# Substitutions in a minibinder against an AIM24 family protein

The starting design, a 67-residue minibinder, sat against its target, an AIM24 family protein, mainly through its first and third helices. All structures and binding effects here were computed rather than measured, and may be mistaken.

Target sequence: MRSDLFAQANLEKQTDERFVVQNPQMLRVSLGEDVLAVKGAMVAYQGGVTFHHESAGSVGRLLKKAVSGDDVPLMRVSGQGEVFFADTAGFVFLVHLDGDALSVSGQNLLAFDASLRWDIKRLKGANMMAGGLFNMELSGTGTVALHAVGQPVVLDCAQQPTHVDVNAAVAWSAALQPQVVNSMNMKSMLRGGSGEAFQYRYHGAGFVVVQPSEWASGASGSSGGSSGGGGGIIGDLFG

Starting binder: DDNEPPTQAELLVLFGIFRASHKAKREGKFDGTEALILKKIKGTSNKKYKDMLEAMLKYLRAKRAAQ

Co-folded model of the target and the binder:
């Protein structure tokens, strides 16, 4: 049996790293320490791996009722072996935390070290009409794995105000506290539409990771290209 | 306790509802997600958690009205 796919570049990477970008669309994690992963992200595993719905350990009677009947979004992954994660062949990247914190869009999270602390933050300045925008904040020492729709760019927010569509913002320095602003004047003029759109306005020391697609088209959206995604209309106007 | 922060399990539910709300917007089908949020509001005595659920409900309803 022969295949060009059996080339060394497509075989499992030989490394001591726990979190590995196996290829641009696939994460491999070598277990030993527990990992929390978004439900449905696992595509393969090897060895003695066990999976549990993450319950956060609270035992309150009302809380048990609230959780037991609903989808739990995180799986605890434990044991000895390798686990492979992906989401819709999205671009996989790693952020290593060393006593600091990262804010993450919940749609772009893939997996992270279970030793990290995490919280759900409501963004300040989200007006009552927006109902509130939320993100996940991870802090401590450990690795966060994310995925993006297309290859992302990292923008430095210190030099000048940085505006990012809320659906294109993947992750940012938690010390940044973006203002939620209505982009109706800008987007309505460029698109000729009537849709209300929100942006994050960042200004301060830190970075924001931006994907080249609005999440509104979901996981079926194009990656890396200008097809079908939210960028097509704007690109055509400037092109 | 009105000042008690949401538990980790309550935060897990909020994260799940956030993801369900994105699916609802993508598919144009809001009733199931709205009913889920309302059920969670009724099932809790934690004021901060309830306030976050109500904010998510308001966001979902605003997106539904804009269709």
């Amino acid at each position: 049996m022969r295949s060009d796919l059996f080339a060394q570049a497509n075989l499992e990477k030989q490394t001591d790293e726990r979190f590995v970008v196996q290829n641009p669309q696939m994460l491999r994690v070598s277990l030993g320490e527990d990992v929390l992963a978004v439900k449905g992200a696992m595509v393969a595993y090897q060895g003695g791996v066990t999976f549990h719905h993450e319950s956060a350990g609270s035992v309150g009677r009302l809380l048990k009722k609230a959780v037991s009947g609903d989808d739990v979004p995180l799986m605890r992954v434990s044991g000895q072996g390798e686990v492979f994660f992906a989401d819709t062949a999205g671009f996989v990247f790693l952020v290593h935390l060393d006593g600091d914190a990262l804010s993450v869009s919940g749609q772009n999270l893939l997996a992270f070290d279970a030793s990290l602390r995490w919280d759900i933050k409501r963004l300040k300045g989200a007006n009552m009409m927006a109902g509130g925008l939320f993100n996940m904040e991870l802090s401590g020492t450990g690795t966060v794995a994310l995925h993006a729709v297309g290859q992302p760019v990292v923008l430095d927010c210190a030099q000048q105000p940085t505006h990012v569509d809320v659906n294109a913002a993947v992750a940012w320095s938690a010390a940044l506290q973006p203002q939620v602003v209505n982009s109706m004047n800008m987007k309505s003029m460029l698109r000729g539409g009537s849709g209300e759109a929100f942006q994050y306005r960042y200004h301060g020391a830190g970075f924001v990771v931006v994907q080249p697609s609005e999440w509104a088209s979901g996981a079926s959206g194009s990656s890396g290209g200008s097809s079908g995604g939210g960028g097509g209309i704007i690109g055509d106007l400037f092109g | 306790d009105d000042n008690e922060p949401p538990t980790q399990a309550e935060l897990l539910v909020l994260f799940g509802i956030f993801r369900a709300s994105h699916k609802a917007k993508r598919e144009g089908k809001f009733d199931g997600t709205e009913a889920l949020i309302l059920k969670k509001i009724k099932g809790t005595s934690n004021k901060k958690y309830k306030d976050m659920l109500e904010a998510m409900l308001k966001y979902l309803r605003a997106k539904r009205a804009a269709q």

On binder helix 1, Leu11, Leu12 and Phe15 covered a largely hydrophobic patch including target Leu74, Trp118 and Ile120. On helix 3, Met52 and Met56 met target Phe134, while Tyr59 lay against the adjoining target loop. This binder was the first working design.

## Leu12→His

Binder Leu12 lay against target Glu54, Ser55, Pro73, Leu74 and Trp118. Introduced here, histidine was predicted to be neutral for binding and was not kept. In a shifted pose it still met target Glu54, Leu74 and Trp118, probably filling much of leucine's role.

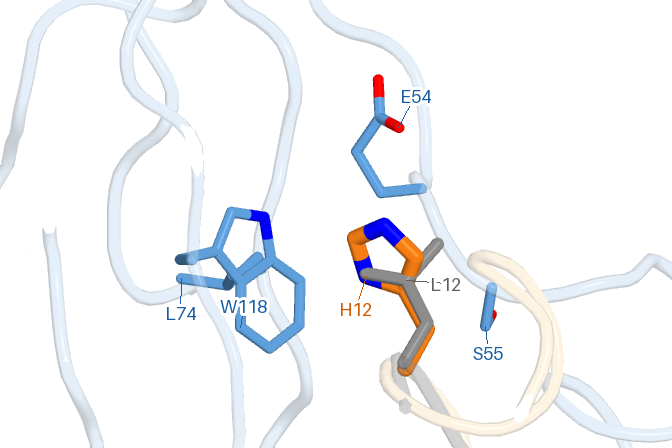
Leu12→His near target Glu54, Leu74 and Trp118, with the old side chain gray, the new orange and target residues blue. Dashes in these pictures mark polar contacts in a single prediction; some don't hold up in repeat predictions, and the text doesn't count them.

## Gln8→Phe, Lys40→Arg and Ala55→Val

Binder Gln8 contacted target Ala56 and Trp118, Lys40 hydrogen-bonded to the target Ala66 backbone, and Ala55 grazed target Gly131 and Gly132. With these substitutions included, the binder was expected to fall far behind the working design. No reliable pose emerged, leaving the cause unresolved.

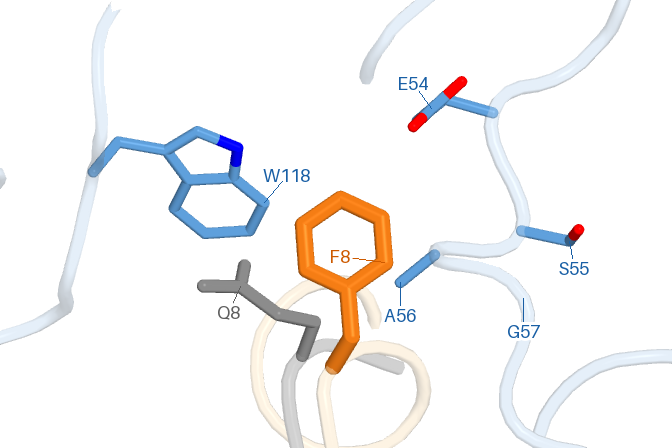
Gln8→Phe, overlaid on the earlier pose, near target Ala56 and Trp118.

## Ala9→Ser

Binder Ala9 brushed target Ala56, Leu63 and Val67. Against the working design, serine roughly tied on predicted binding and was not adopted. It only skimmed target Ala56, suggesting a peripheral site that tolerated a small polar group.

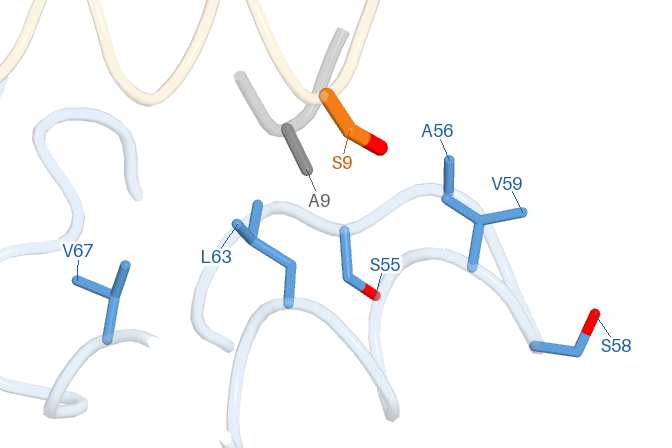
Ala9→Ser near target Ala56, Leu63 and Val67.

## Lys23→Val and Lys25→Gln

Neither lysine, both on binder helix 1, touched the target consistently. The computed effect on binding was favorable, and this mutant became the working design. The pose shifted, but Val23 made no steady contact and Gln25 merely grazed target Trp215, so contacts did not explain the gain.

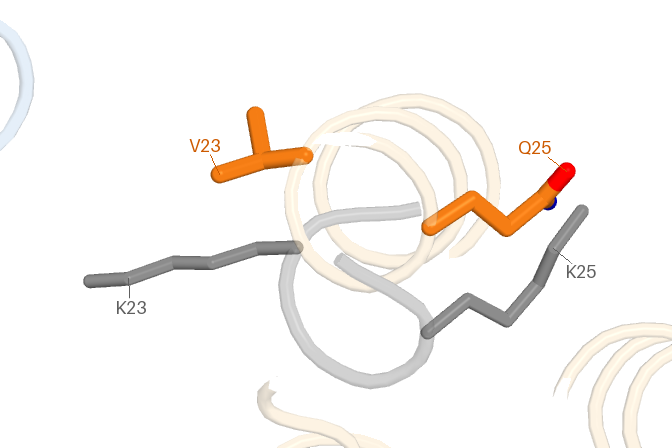
Lys23→Val and Lys25→Gln, with no target residue close enough to draw.

## Leu12→Phe and Arg26→Leu

Binder Leu12 now rested on target Glu54, Leu74 and Trp118, and Arg26 on target Trp215. Introduced together, the substitutions were a large predicted setback for binding. The mutant could not be placed confidently. Phenylalanine may have been too bulky, although its effect was not isolated.

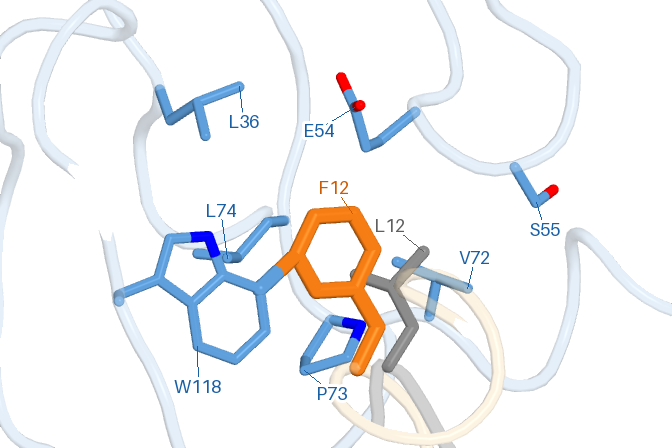
Leu12→Phe near target Glu54, Leu74 and Trp118.

## Leu12→Trp

Binder Leu12, against target Glu54, Leu74 and Trp118, was next replaced alone. As long as it carried tryptophan, the binder was predicted to underperform the working design. No dependable pose resulted. The double ring probably fitted poorly where leucine and histidine had been accommodated.

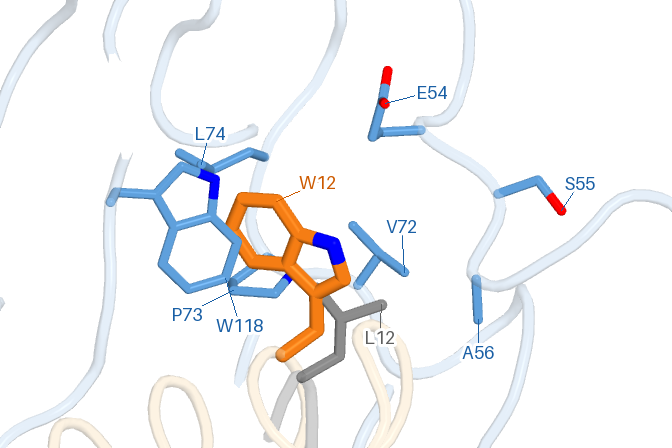
Leu12→Trp near target Pro73, Leu74 and Trp118.

## Gly16→Lys and Ala55→Tyr

Binder Gly16 lightly touched target Pro73, and Ala55 sat against target Gly131. Against the working design, this pair lost heavily on modelled binding. Its pose was uncertain, but either enlarged side chain could have crowded the target's loops.

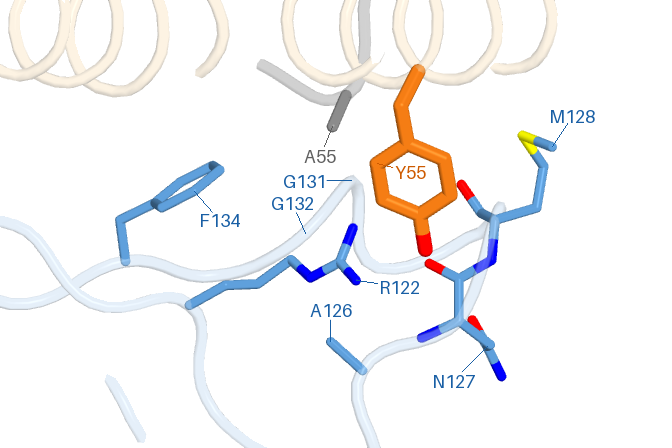
Ala55→Tyr near target Arg122, Gly131 and Phe134.

## Gln8→Lys and Leu12→Arg

Binder Gln8 skimmed target Ala56 and Trp118, while Leu12 met target Glu54, Leu74 and Trp118. The predicted effect on binding was strongly unfavorable. No trustworthy pose emerged; the cost of burying charge against a hydrophobic patch was one possible cause.

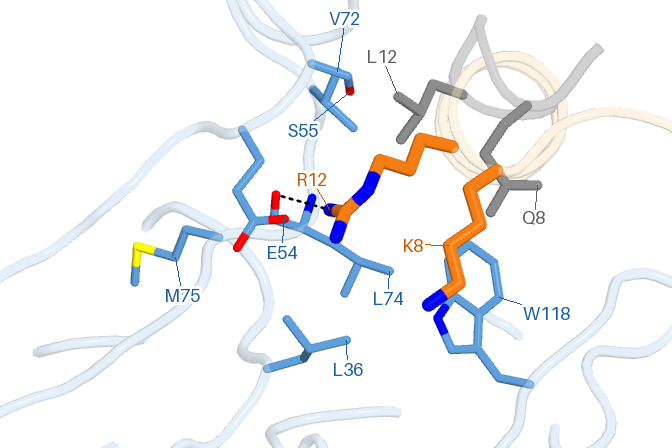
Gln8→Lys and Leu12→Arg near target Glu54, Leu74 and Trp118.

## Glu27→Gly

Glu27, on binder helix 1, had no lasting target contact. Introduced into this binder, glycine brought a large improvement in predicted binding and was carried forward. Gly27 only brushed target Gly218, but the pose shifted, bringing binder Glu10, Leu12 and Val13 against target Val67, Val72 and Asp71, respectively, while some other contacts lapsed. The benefit was probably indirect.

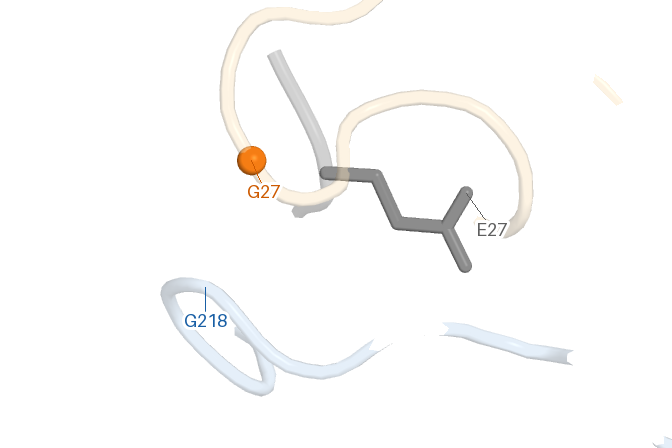
Glu27→Gly near target Gly218, with the old binder overlaid on the new pose.

## Arg26→Thr, Lys58→Glu and Ala66→Arg

Binder Arg26, Lys58 and Ala66 made glancing contacts, including target Thr88, Met129 and Glu196, respectively. With these substitutions present, the binder was expected to trail the working design badly. It lacked a reliable pose, and those light contacts offered little explanation.

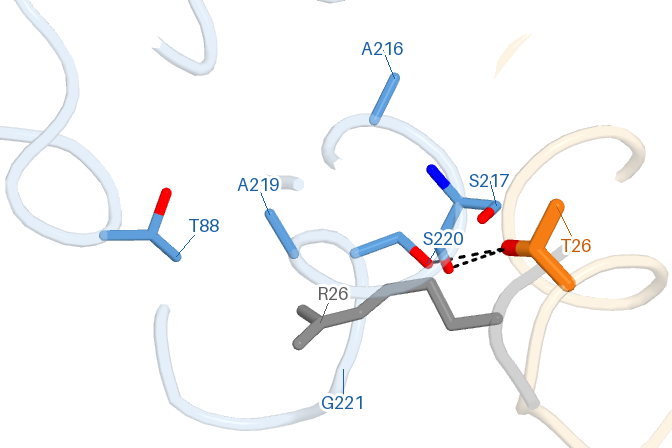
Arg26→Thr near target Thr88, Ala219 and Ser220.

## Phe18→Ile and Val23→Lys

Binder Phe18 lay on target Leu133 and Phe134, whereas Val23 had no steady partner. Against the working design, the pair about tied on computed binding and was not retained. Ile18 met target Ile120 and Phe134 while Lys23 stayed free, suggesting that a smaller hydrophobic residue could serve at position 18.

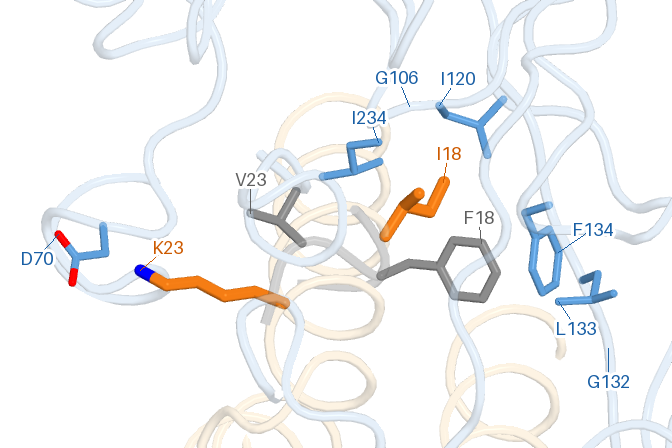
Phe18→Ile and Val23→Lys, shown with target Ile120, Leu133 and Phe134.

## His22→Leu and Tyr59→Asn

Binder His22 contacted target Gln107, and Tyr59 nestled among target Met129, Gly132, Leu133 and Phe198. The modelled effect on binding was unfavorable. Leu22 still reached target Gln107, but Asn59 held no steady contact, making lost aromatic packing the likelier cause.

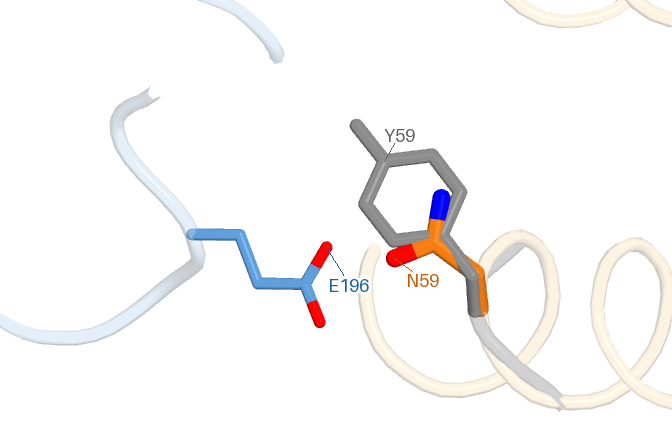
Tyr59→Asn near target Glu196, with the old binder overlaid on the new pose.

## Gly32→Ala, Tyr59→Ser and Ala66→Arg

Binder Gly32 grazed target Leu237, Ala66 grazed target Ser188 and Glu196, and Tyr59 occupied its site beside target Leu133 and Phe198. Together, the substitutions were a major setback for predicted binding. None of the new residues engaged the target consistently. Serine was plausibly too small to replace the ring, though the others may have contributed.

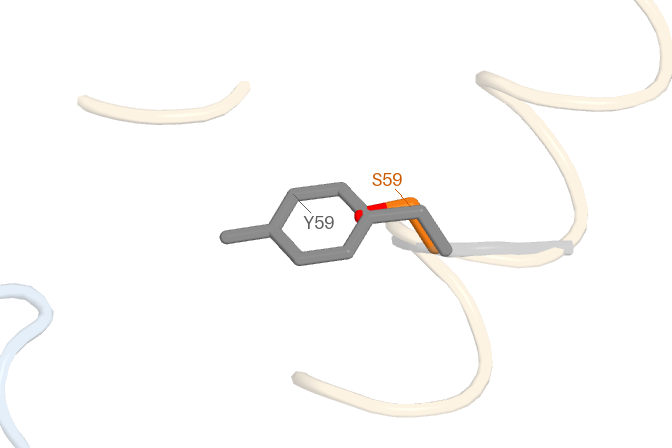
Tyr59→Ser, with the old binder overlaid and no target residue close enough to draw.

## Arg19→Thr and His22→Tyr

Binder Arg19 touched target Val38, formed a salt bridge with target Asp87 and hydrogen-bonded to the target Gly106 backbone; His22 met target Gln107. While carrying both substitutions, the binder was predicted to bind far more weakly than the working design. No pose was convincing. Threonine, short and uncharged, probably could not reproduce arginine's polar contacts, but tyrosine's bulk may also have mattered.

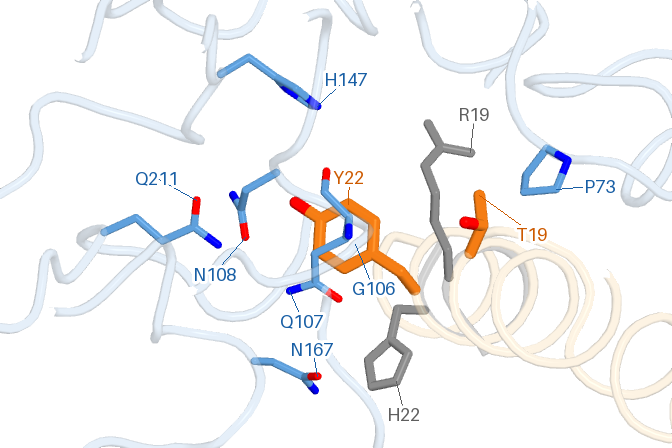
Arg19→Thr and His22→Tyr, overlaid on the earlier pose, near target Gly106 and Gln107.

## Leu36→Ile and Ala55→Ser

Binder Leu36 brushed target Ile233, and Ala55 skimmed target Arg122, Gly131 and Gly132. Against the working design, the mutant was a predicted near tie and was set aside. Ile36 had no steady contact, and Ser55 hydrogen-bonded to target Arg122, perhaps only replacing bonds to water.

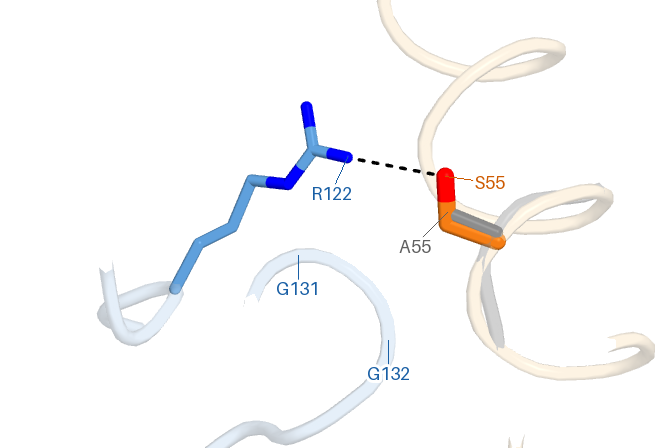
Ala55→Ser near target Arg122, Gly131 and Gly132.

## Lys58→His, Tyr59→Ile and Lys63→Arg

Binder Lys58 grazed target Met128 and Met129, Tyr59 sat by target Leu133 and Phe198, and Lys63 hydrogen-bonded to target Asn167. The computed effect on binding was highly unfavorable. His58 lost contact, Ile59 moved to target Ile234, and Arg63 bonded to the target Gly235 backbone. These new partners apparently did not compensate for helix 3's lost packing.

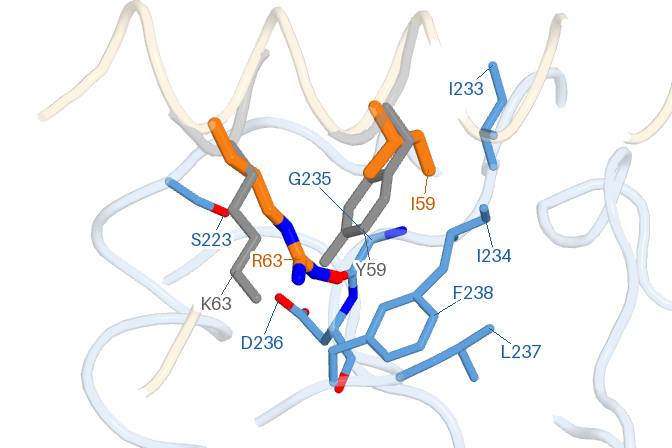
Tyr59→Ile and Lys63→Arg near target Ile234 and Gly235, with the old binder overlaid.

## Ala9→Tyr, Phe18→Met and Arg26→Thr

Binder Phe18 rested on target Leu133 and Phe134, while Ala9 and Arg26 made light contacts, including target Val67 and Thr88, respectively. Introduced together, the substitutions sharply set back predicted binding. Tyr9 reached target Val72, Met18 only grazed target Phe134, and Thr26 disengaged. Looser packing along helix 1 may have been responsible.

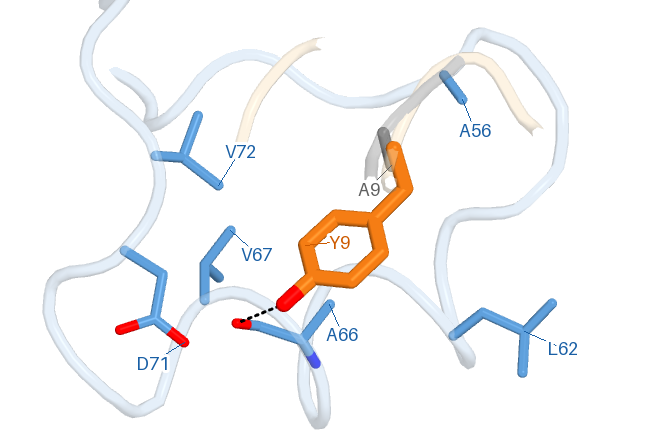
Ala9→Tyr near target Ala56, Val67 and Val72.

## Phe15→Leu, Phe18→Ile and Gly27→Glu

Binder Phe15 contacted target Gly106, Leu109, Ile120, Asn135 and Met136; Phe18 met target Leu133 and Phe134; and Gly27 brushed target Gly218. With these substitutions included, the mutant was expected to outbind the working design, and replaced it. Leu15 settled against target Pro73, Leu74, Trp118, Ile120 and Met136, and Ile18 against target Ile120 and Phe134. The restored Glu27 had no steady contact. The smaller aliphatic pair may have fitted the target's strands better, though no substitution could be credited alone.

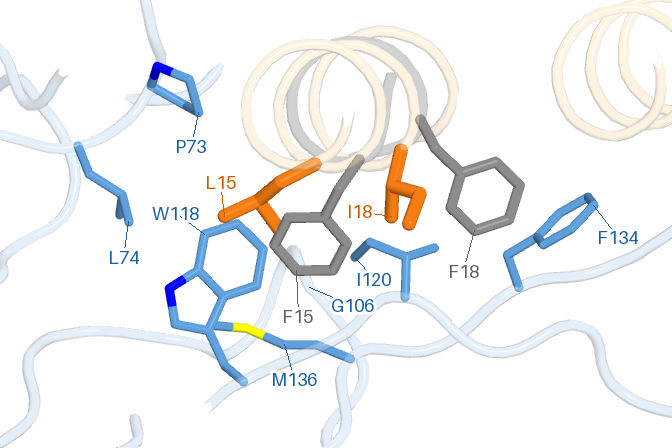
Phe15→Leu and Phe18→Ile near target Trp118, Ile120, Phe134 and Met136.

## Lys23→Val, Lys25→Gln, Phe15→Leu and Phe18→Ile combined

The best design overall carried these four substitutions. It ranked far above the start in predicted binding, with a confidently modelled interface.

Final binder: DDNEPPTQAELLVLLGIIRASHVAQREGKFDGTEALILKKIKGTSNKKYKDMLEAMLKYLRAKRAAQ

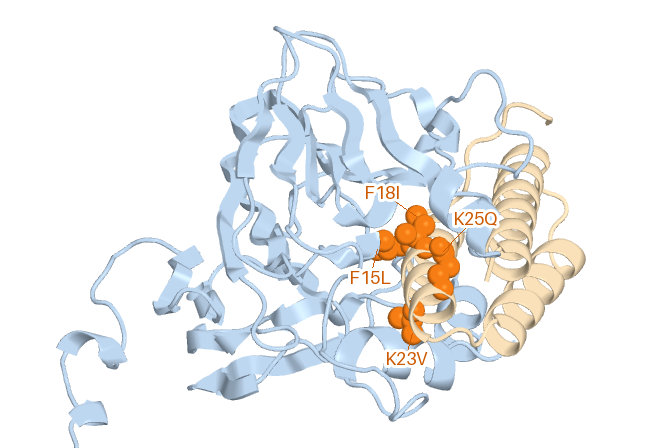
The final complex, with the target pale blue, the binder pale orange and side chains differing from the start as orange spheres.

## What the target wants from a binder

The predictions favored medium-sized hydrophobic residues at binder positions 11, 12, 15 and 18, covering target Leu74, Trp118, Ile120, Phe134 and Met136. They also favored keeping binder Arg19 to reach the target Gly106 backbone and an aromatic Tyr59 against target Leu133 and Phe198, although neither was changed alone. Binder Met52 and Met56, never varied, completed the packing around target Phe134.

The predictions disfavored tryptophan at binder position 12. Combined substitutions also suggested avoiding phenylalanine or arginine there, bulky residues at 16 and 55, a short side chain at 19, and a nonaromatic one at 59.